# A Minibinder Against an Acyl-CoA Thioester Hydrolase

The surface that this binder covers has two neighboring parts: an exposed β-strand edge, and a helix and loop that display aromatic, aliphatic and acidic side chains. It belongs to an acyl-CoA thioester hydrolase from Actinomycetes. The binder, 64 residues long, lays its third strand along the edge and rests its helix on the adjoining patch. Every structure and every effect on binding described here is computed, not measured.

Target sequence: MTTVYEFTPRYLEVDMQGVMFNGWYLTYVDEAMTHFIDTRGVPYSRWQELGVDVQLAHADLDWKAGIGFGDRVQVPVRTTRIGTKSFTLEFEFRRGEDVACAVSVVYVVVSADGSGSTAIPPEIAAAIG

Starting binder: RMGKLPKVDETVILPPGVSVKVVTSDDGYELEVTIDYSEDAFGVPEEKLNQEIFDVLKKLILGQ

Computed backbone of the complex, before any changes:
Amino acid sequence: MTTVYEFTPRYLEVDMQGVMFNGWYLTYVDEAMTHFIDTRGVPYSRWQELGVDVQLAHADLDWKAGIGFGDRVQVPVRTTRIGTKSFTLEFEFRRGEDVACAVSVVYVVVSADGSGSTAIPPEIAAAIG
Amino acid sequence: RMGKLPKVDETVILPPGVSVKVVTSDDGYELEVTIDYSEDAFGVPEEKLNQEIFDVLKKLILGQ
């Protein structure tokens, strides 16, 4: 199931070449990921109740085109893998049918007490699957 | 098209055990971030990680 986040780049995010600077994309990935888990019924507050948190373990971003001020950007998010302690989300920054940036992120589930990685709670695995 | 792009082929290591690789491609850039949790990287605040990656990209792509 694909969840779609939408945004328009802010003025301060556009660089001197008229495009959103590469460094801002991870911020929007975090926003899209937050929207994804909210929409799936397991918001961050629920992760805290279950005693877990999530951290980035690996990310690939492939910038194919620029996104400019005023562009309406859609970011479909989908789960491509669910492991025991980790899962992978894929994000596409799209202007209409054109993919401007393709993103893959591996997240690891961690114990909220800081003791290390832990298994994905079944409720969360079911919600993001 | 992202316009005229500086050529980049760099790997930057950030403590504790964060690897950031940036390469210019035909259409733009590719970024790979890897965190080696065996290096006690657990608990690094996401805001700090994002800011450090932002600063690496600024230096490598914008020359700042």
């Amino acid at each position: 199931m694909t969840t779609v986040y939408e945004f328009t780049p802010r003025y301060l995010e556009v660089d001197m070449q008229g495009v959103m600077f590469n460094g801002w994309y991870l911020t929007y990935v975090d926003e899209a990921m937050t929207h994804f888990i909210d929409t799936r019924g397991v918001p961050y507050s629920r992760w805290q109740e279950l005693g877990v948190d999530v951290q980035l373990a690996h990310a690939d971003l492939d910038w194919k085109a620029g996104i400019g001020f005023g562009d309406r950007v859609q970011v479909p998010v989908r789960t491509t893998r669910i492991g025991t302690k980790s899962f992978t989300l894929e994000f596409e920054f799209r202007r209409g049918e054109d993919v401007a940036c393709a993103v893959s992120v591996v997240y690891v589930v961690v114990s909220a007490d800081g003791s290390g990685s832990t298994a994905i709670p079944p409720e969360i695995a079911a919600a993001i699957g | 098209r992202m316009g005229k792009l500086p050529k980049v082929d760099e790997t930057v290591i950030l403590p504790p055990g964060v690897s950031v690789k940036v390469v210019t491609s035909d259409d733009g850039y590719e970024l790979e971030v890897t965190i080696d949790y065996s290096e006690d990287a657990f608990g690094v605040p996401e805001e700090k990680l994002n800011q450090e990656i932002f600063d690496v990209l600024k230096k490598l792509i914008l020359g700042q």

Each mutant is made from, and compared with, the parent sequence, meaning the best design so far. Swapped residues always belong to the binder.

## The hydrophobic face of the helix

Problem: Binder F54 rests against the target's F21, G23 and W24, and binder L62 also touches F21. What happens with F54L and L62W together?

Solution: Predicted affinity falls sharply, and the mutant has no reliable docking position. Leucine may cover the aromatic patch too thinly, or tryptophan may crowd it, but the two effects cannot be separated.

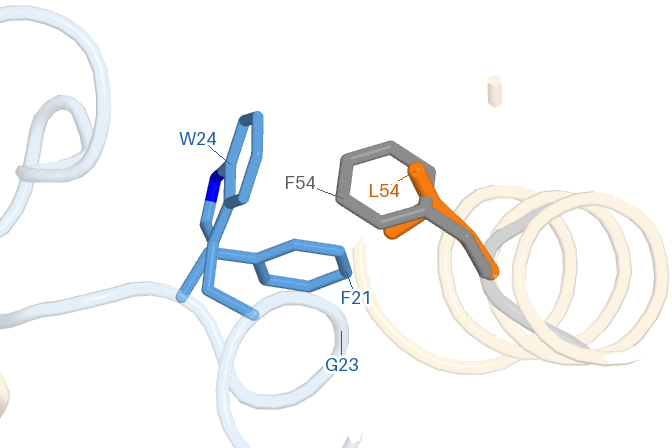
F54L overlaid on the parent's pose near target F21, G23 and W24, with the old side chain gray, the new one orange and target residues blue. Only one of the repeated predictions is pictured each time, with dashes for its possible hydrogen bonds; only those that persist from model to model count as bonds in the text.

Problem: Binder I53 leans on the target's L26. How does I53V fare?

Solution: The swap is predicted to be strongly deleterious, leaving the binder's placement uncertain. Valine is only one carbon smaller, which suggests that this contact needs the full reach of isoleucine.

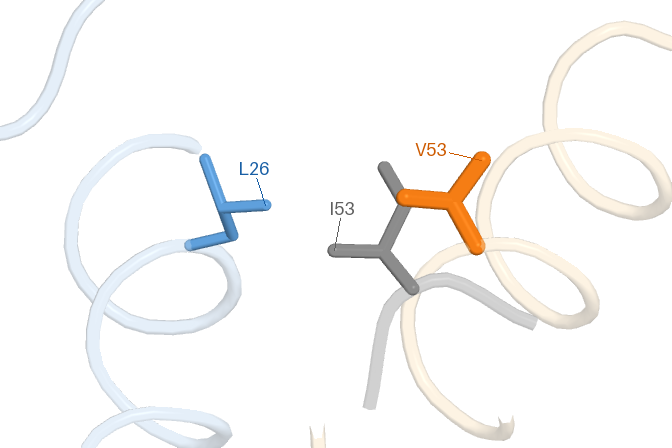
I53V overlaid on the parent's pose, beside target L26.

## The paired strand

Problem: Binder I35 touches the target's L56 and forms a backbone hydrogen bond with its A57. What does I35E do?

Solution: This mutant is predicted to bind far more weakly, and no convincing complex emerges. Glutamate has the same backbone groups to offer, so the likely cost lies in putting a charge against a hydrophobic neighbor.

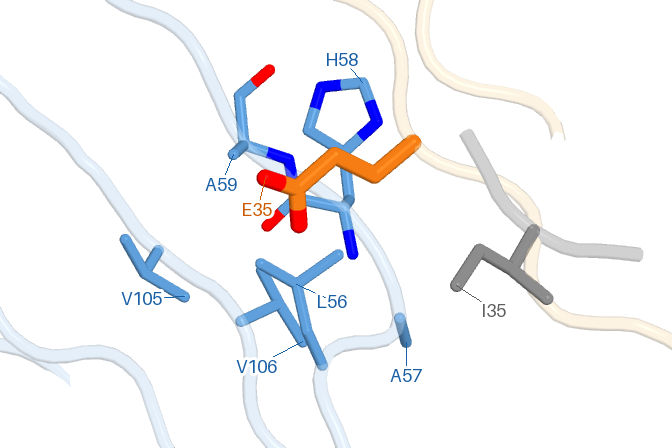
I35E overlaid on the parent's pose, with target L56, A57, H58 and A59.

Problem: The backbone of binder V33 hydrogen-bonds to the target's H58 and A59. What follows from V33T?

Solution: Predicted affinity is much lower, with no dependable pose. Threonine has nearly the shape of valine but trades a methyl for a hydroxyl, which may be costly to bury. The starting binder is still the parent sequence.

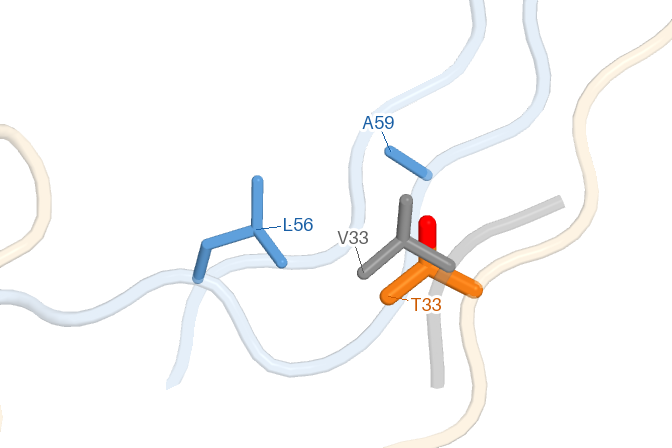
V33T overlaid on the parent's pose, near target L56 and A59.

## Side chains across helix and strand

Problem: Binder E46 lies against the target's D30, another acidic residue. What is the effect of E46K?

Solution: Predicted affinity rises, and E46K joins the parent sequence. The lysine still touches D30, so the gain probably comes from replacing repulsion with a complementary charge while keeping a long side chain.

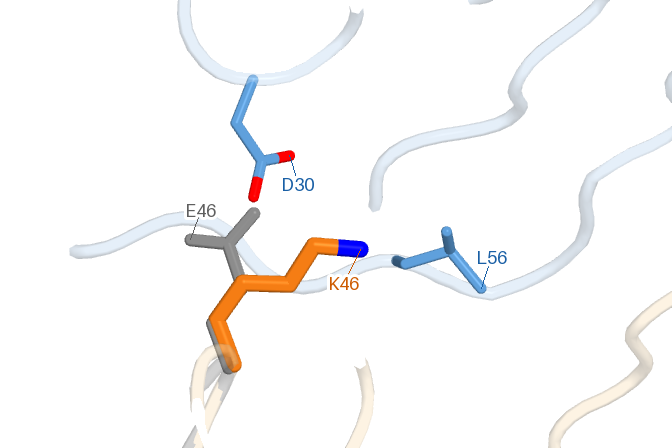
E46K with target D30 and L56.

Problem: On the strand, binder E32 contacts the target's H58. How does E32N compare?

Solution: The swap is predicted to be neutral and is not kept. Asparagine gives up the H58 contact and hydrogen-bonds to the target's D60, perhaps an even trade.

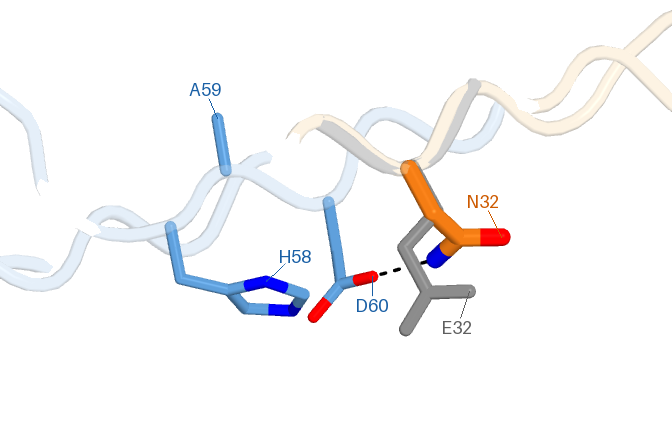
E32N with target H58, A59 and D60.

Problem: The ring of binder F54 covers the target's F21, G23 and W24. What does F54M change?

Solution: Predicted affinity stays about level, so the parent sequence keeps phenylalanine. Methionine reaches the same target residues, suggesting that a long, flexible hydrophobic chain can stand in for the ring.

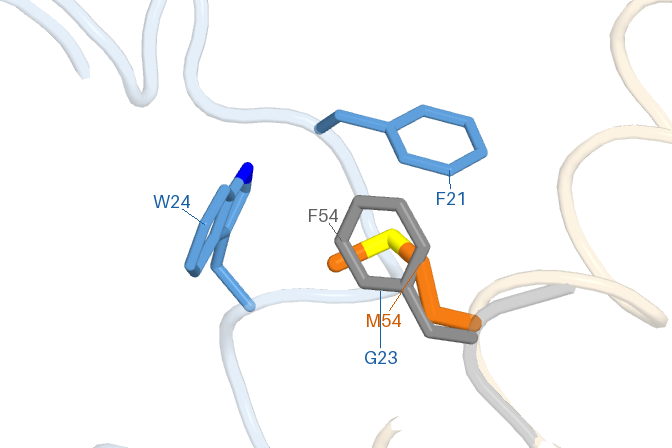
F54M with target F21, G23 and W24.

Problem: Binder I35 still touches the target's L56 and pairs with its A57. What does I35E do now that the parent sequence carries K46?

Solution: Predicted affinity again drops steeply, and the binder cannot be placed with confidence. The improvement in the helix apparently cannot offset a carboxylate at this hydrophobic position.

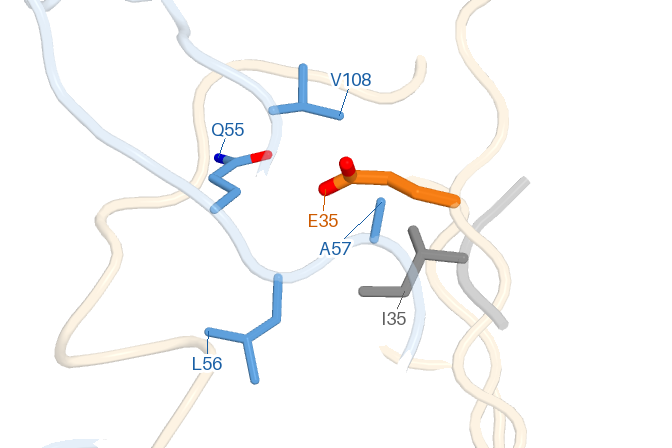
I35E with target Q55, L56, A57 and V108.

## The N-terminal loop

Problem: In the current parent sequence, binder M2 rests on the target's Q17. What comes of M2H?

Solution: The mutant is predicted to bind much more tightly and becomes the parent sequence. Histidine touches the target's V19, and the binder shifts. The backbone of target W63 now pairs with binder L31 instead of Y29, and that of target L61 with binder V33 instead of L31. Binder L31 also gains a contact with the target's N22, while Y29 stops packing against W63.

The strand has thus slid by two residues, a step that keeps its alternating side chains facing the same way. The gain may owe more to this new register than to the histidine's own contact, although the contacts do not explain why the swap prompts the slide.

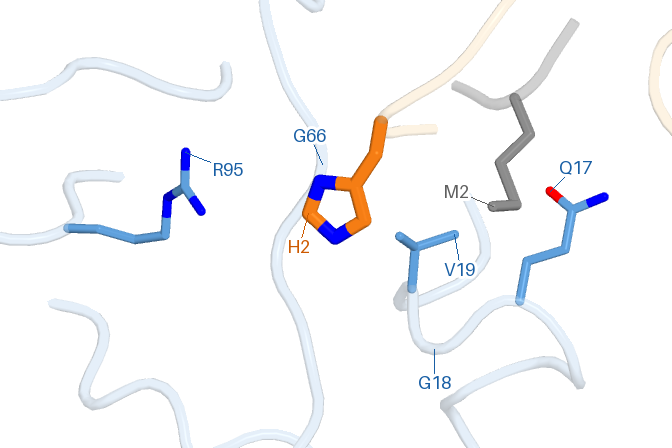
M2H, with the old binder overlaid on the new pose, near target Q17, G18, V19 and G66.

## The helix, the strand and the loop between them

Problem: Binder N50 hydrogen-bonds to the target's D30. What does N50Y bring?

Solution: It is predicted to be highly deleterious. Tyrosine lies against the target's L26 and D30 without the hydrogen bond, and the strand slips back to its earlier register. The bulky ring probably fits poorly where a small amide sat.

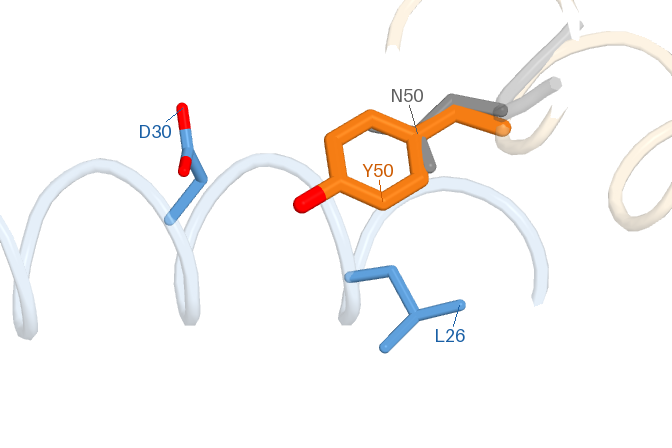
N50Y with target L26 and D30.

Problem: Binder Y37 contacts the target's L56 and A57 and pairs with the A57 backbone. How does Y37L turn out?

Solution: Predicted affinity is far lower, and the complex is poorly defined. Leucine is hydrophobic too, so the broad, flat ring may be what this end of the strand needs.

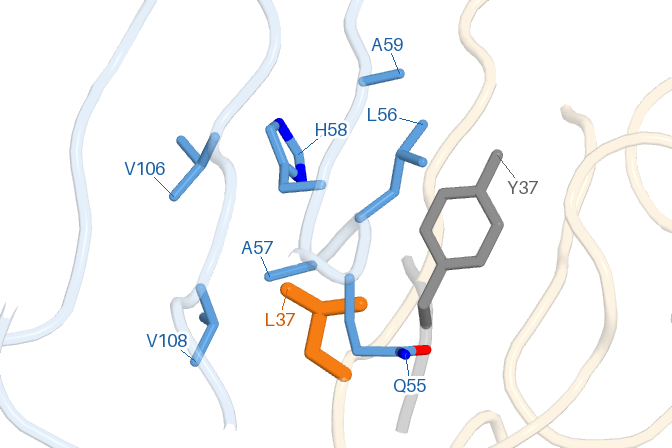
Y37L overlaid on the parent's pose, with target Q55, L56, A57 and H58.

Problem: Binder K58 lies against the target's F21. What about K58R?

Solution: Predicted affinity is essentially unchanged, and lysine stays. Arginine keeps the F21 contact, presumably because either long, positively charged chain can lie along an aromatic ring.

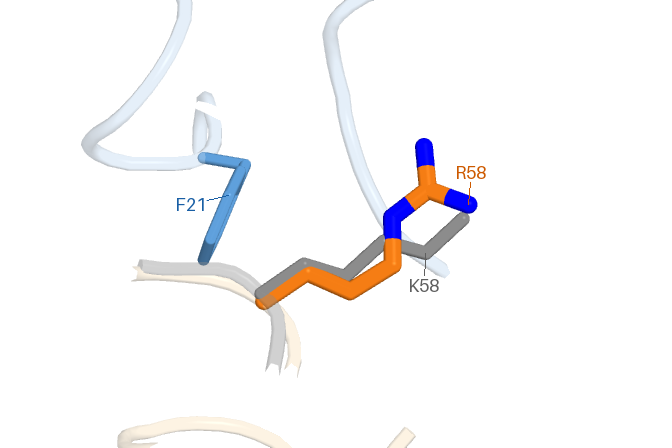
K58R beside target F21.

Problem: Binder K46 touches the target's D30 and L56. Where does K46V lead?

Solution: The mutant is predicted to bind much more weakly, with no trustworthy pose. Simply avoiding a negative charge here seems insufficient. Valine lacks the reach and positive charge of lysine, and its branched shape is less suited to a helix.

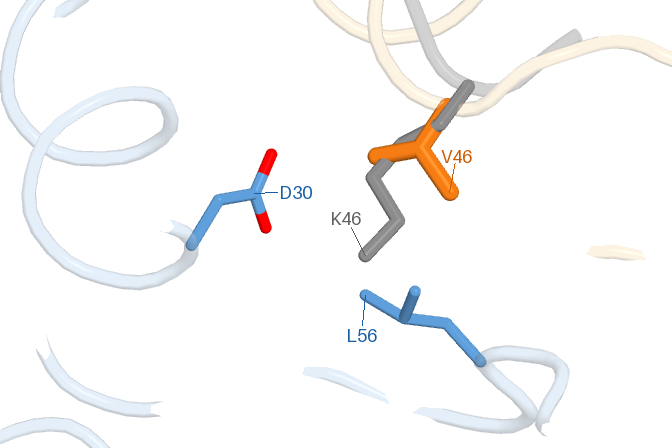
K46V overlaid on the parent's pose, with target D30 and L56.

Problem: In the connecting loop, the backbone of binder G43 hydrogen-bonds to the target's Q55. What happens with G43L?

Solution: Predicted affinity falls a long way, and the binding mode becomes uncertain. Glycine allows backbone angles that other residues resist, and the loop may need them to reach Q55.

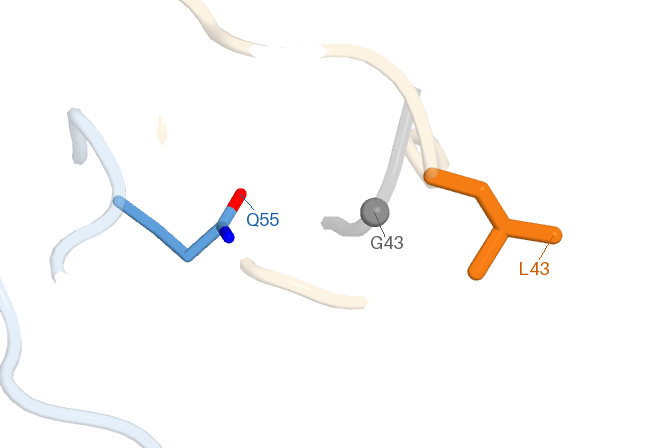
G43L overlaid on the parent's pose, beside target Q55.

Problem: Binder N50 retains its hydrogen bond to the target's D30 in the parent sequence. How does N50R fare?

Solution: This swap is predicted to be severely deleterious, and no reliable arrangement appears. An opposite charge near D30 does not guarantee a gain. Taken with tyrosine, arginine suggests that the position has room only for a compact partner.

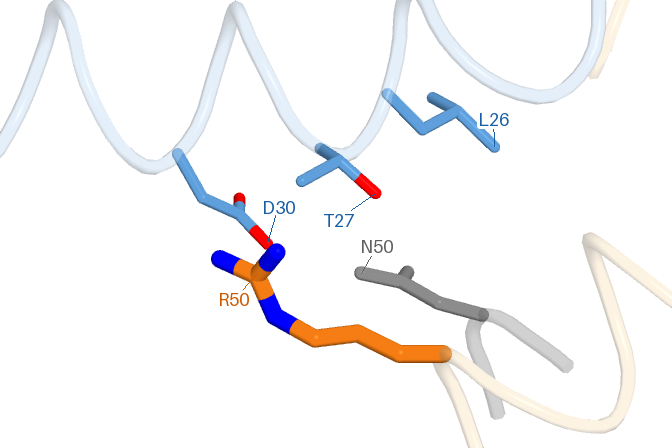
N50R overlaid on the parent's pose, with target L26, T27 and D30.

Problem: In the shifted register, binder I35 touches the target's L26 and pairs with its A59, while binder G43 bonds to its Q55. What do I35L and G43T do together?

Solution: Predicted affinity is much lower, and the binder has no settled position. Losing glycine could be enough, given G43L, but neither swap is tested alone, so the effect of leucine at position 35 remains open.

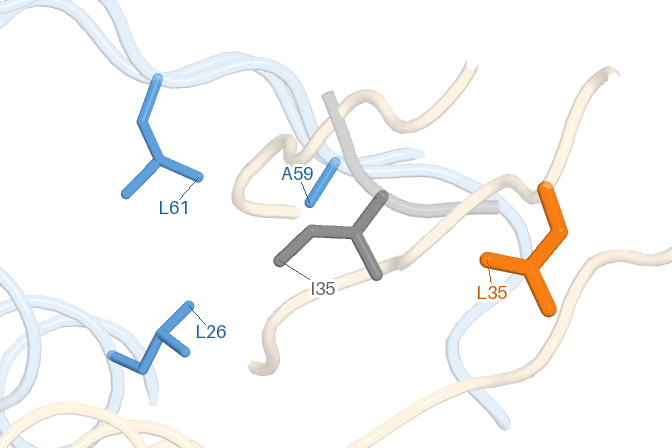
I35L overlaid on the parent's pose, with target L26, A59 and L61.

Problem: Binder F42 sits against the target's Q55 and V110. What results from F42H?

Solution: The mutant is predicted to bind far more weakly and lacks a convincing pose. Histidine is smaller and more polar, and probably a poorer partner for V110. The parent sequence remains the one carrying M2H and E46K.

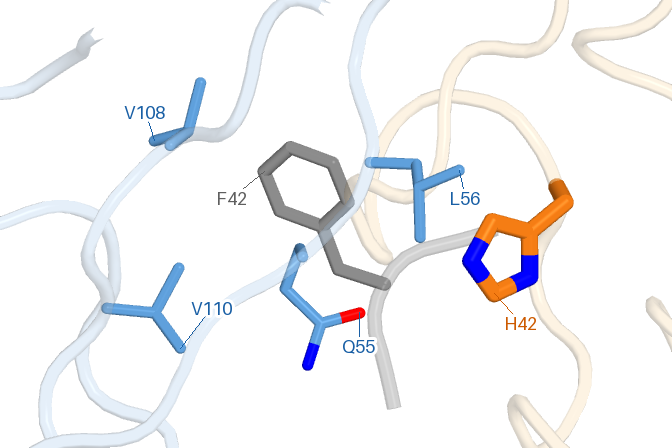
F42H overlaid on the parent's pose, with target Q55, L56, V108 and V110.

## The N-terminus and the polar face of the strand

Problem: Binder R1 touches the target's V19, and binder E32 sits near the like charge of its D60. What happens when R1S and E32N are combined?

Solution: The pair is predicted to be beneficial, and both swaps are kept. Serine only grazes V19, while asparagine hydrogen-bonds to the target's D60 and the backbone of its L61. Trading repulsion for hydrogen bonds is a plausible reason. However, E32N alone is predicted to be neutral in the earlier register and R1S is never tested alone, so neither can take the credit.

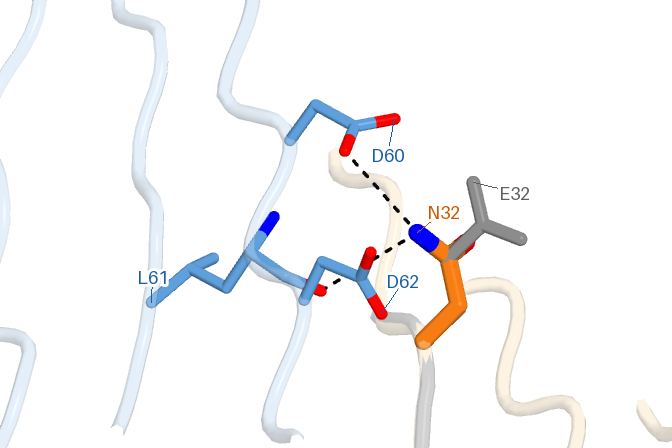
E32N with target D60, L61 and D62.

## The whole interface

The best design overall carries R1S, M2H, E32N and E46K. Its predicted affinity is far higher than that of the starting binder, and its interface is modelled with confidence.

Final binder: SHGKLPKVDETVILPPGVSVKVVTSDDGYELNVTIDYSEDAFGVPKEKLNQEIFDVLKKLILGQ

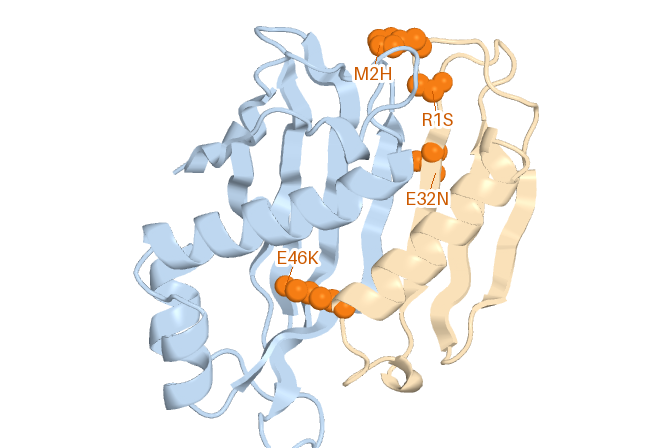
The final complex, with the target pale blue, the binder pale orange and the side chains that differ from the start as orange spheres.

What does this target want from a binder? Along its exposed edge, the predictions favor a strand that pairs binder L31, V33, I35 and Y37 with target W63, L61, A59 and A57, respectively, a register that appears with histidine at binder position 2. They favor nonpolar side chains at positions 33 and 35 and a ring at 37. A neutral amide at 32 suits the target's D60, though its own contribution is unresolved.

On the binder's helix, the predictions favor isoleucine at 53 against target L26, and phenylalanine or methionine at 54 over target F21, G23 and W24. Lysine and arginine serve about equally at 58. The target's D30 is best met by a long, positive side chain at 46 and a compact hydrogen-bond donor at 50. In the connecting loop, the preference is for phenylalanine at 42 and glycine at 43.

The changes to avoid, by the same predictions, are polar groups at binder positions 33, 35 and 42, smaller side chains at 37 and 53, bulk at 43 and 50, and an acidic or short branched residue at 46.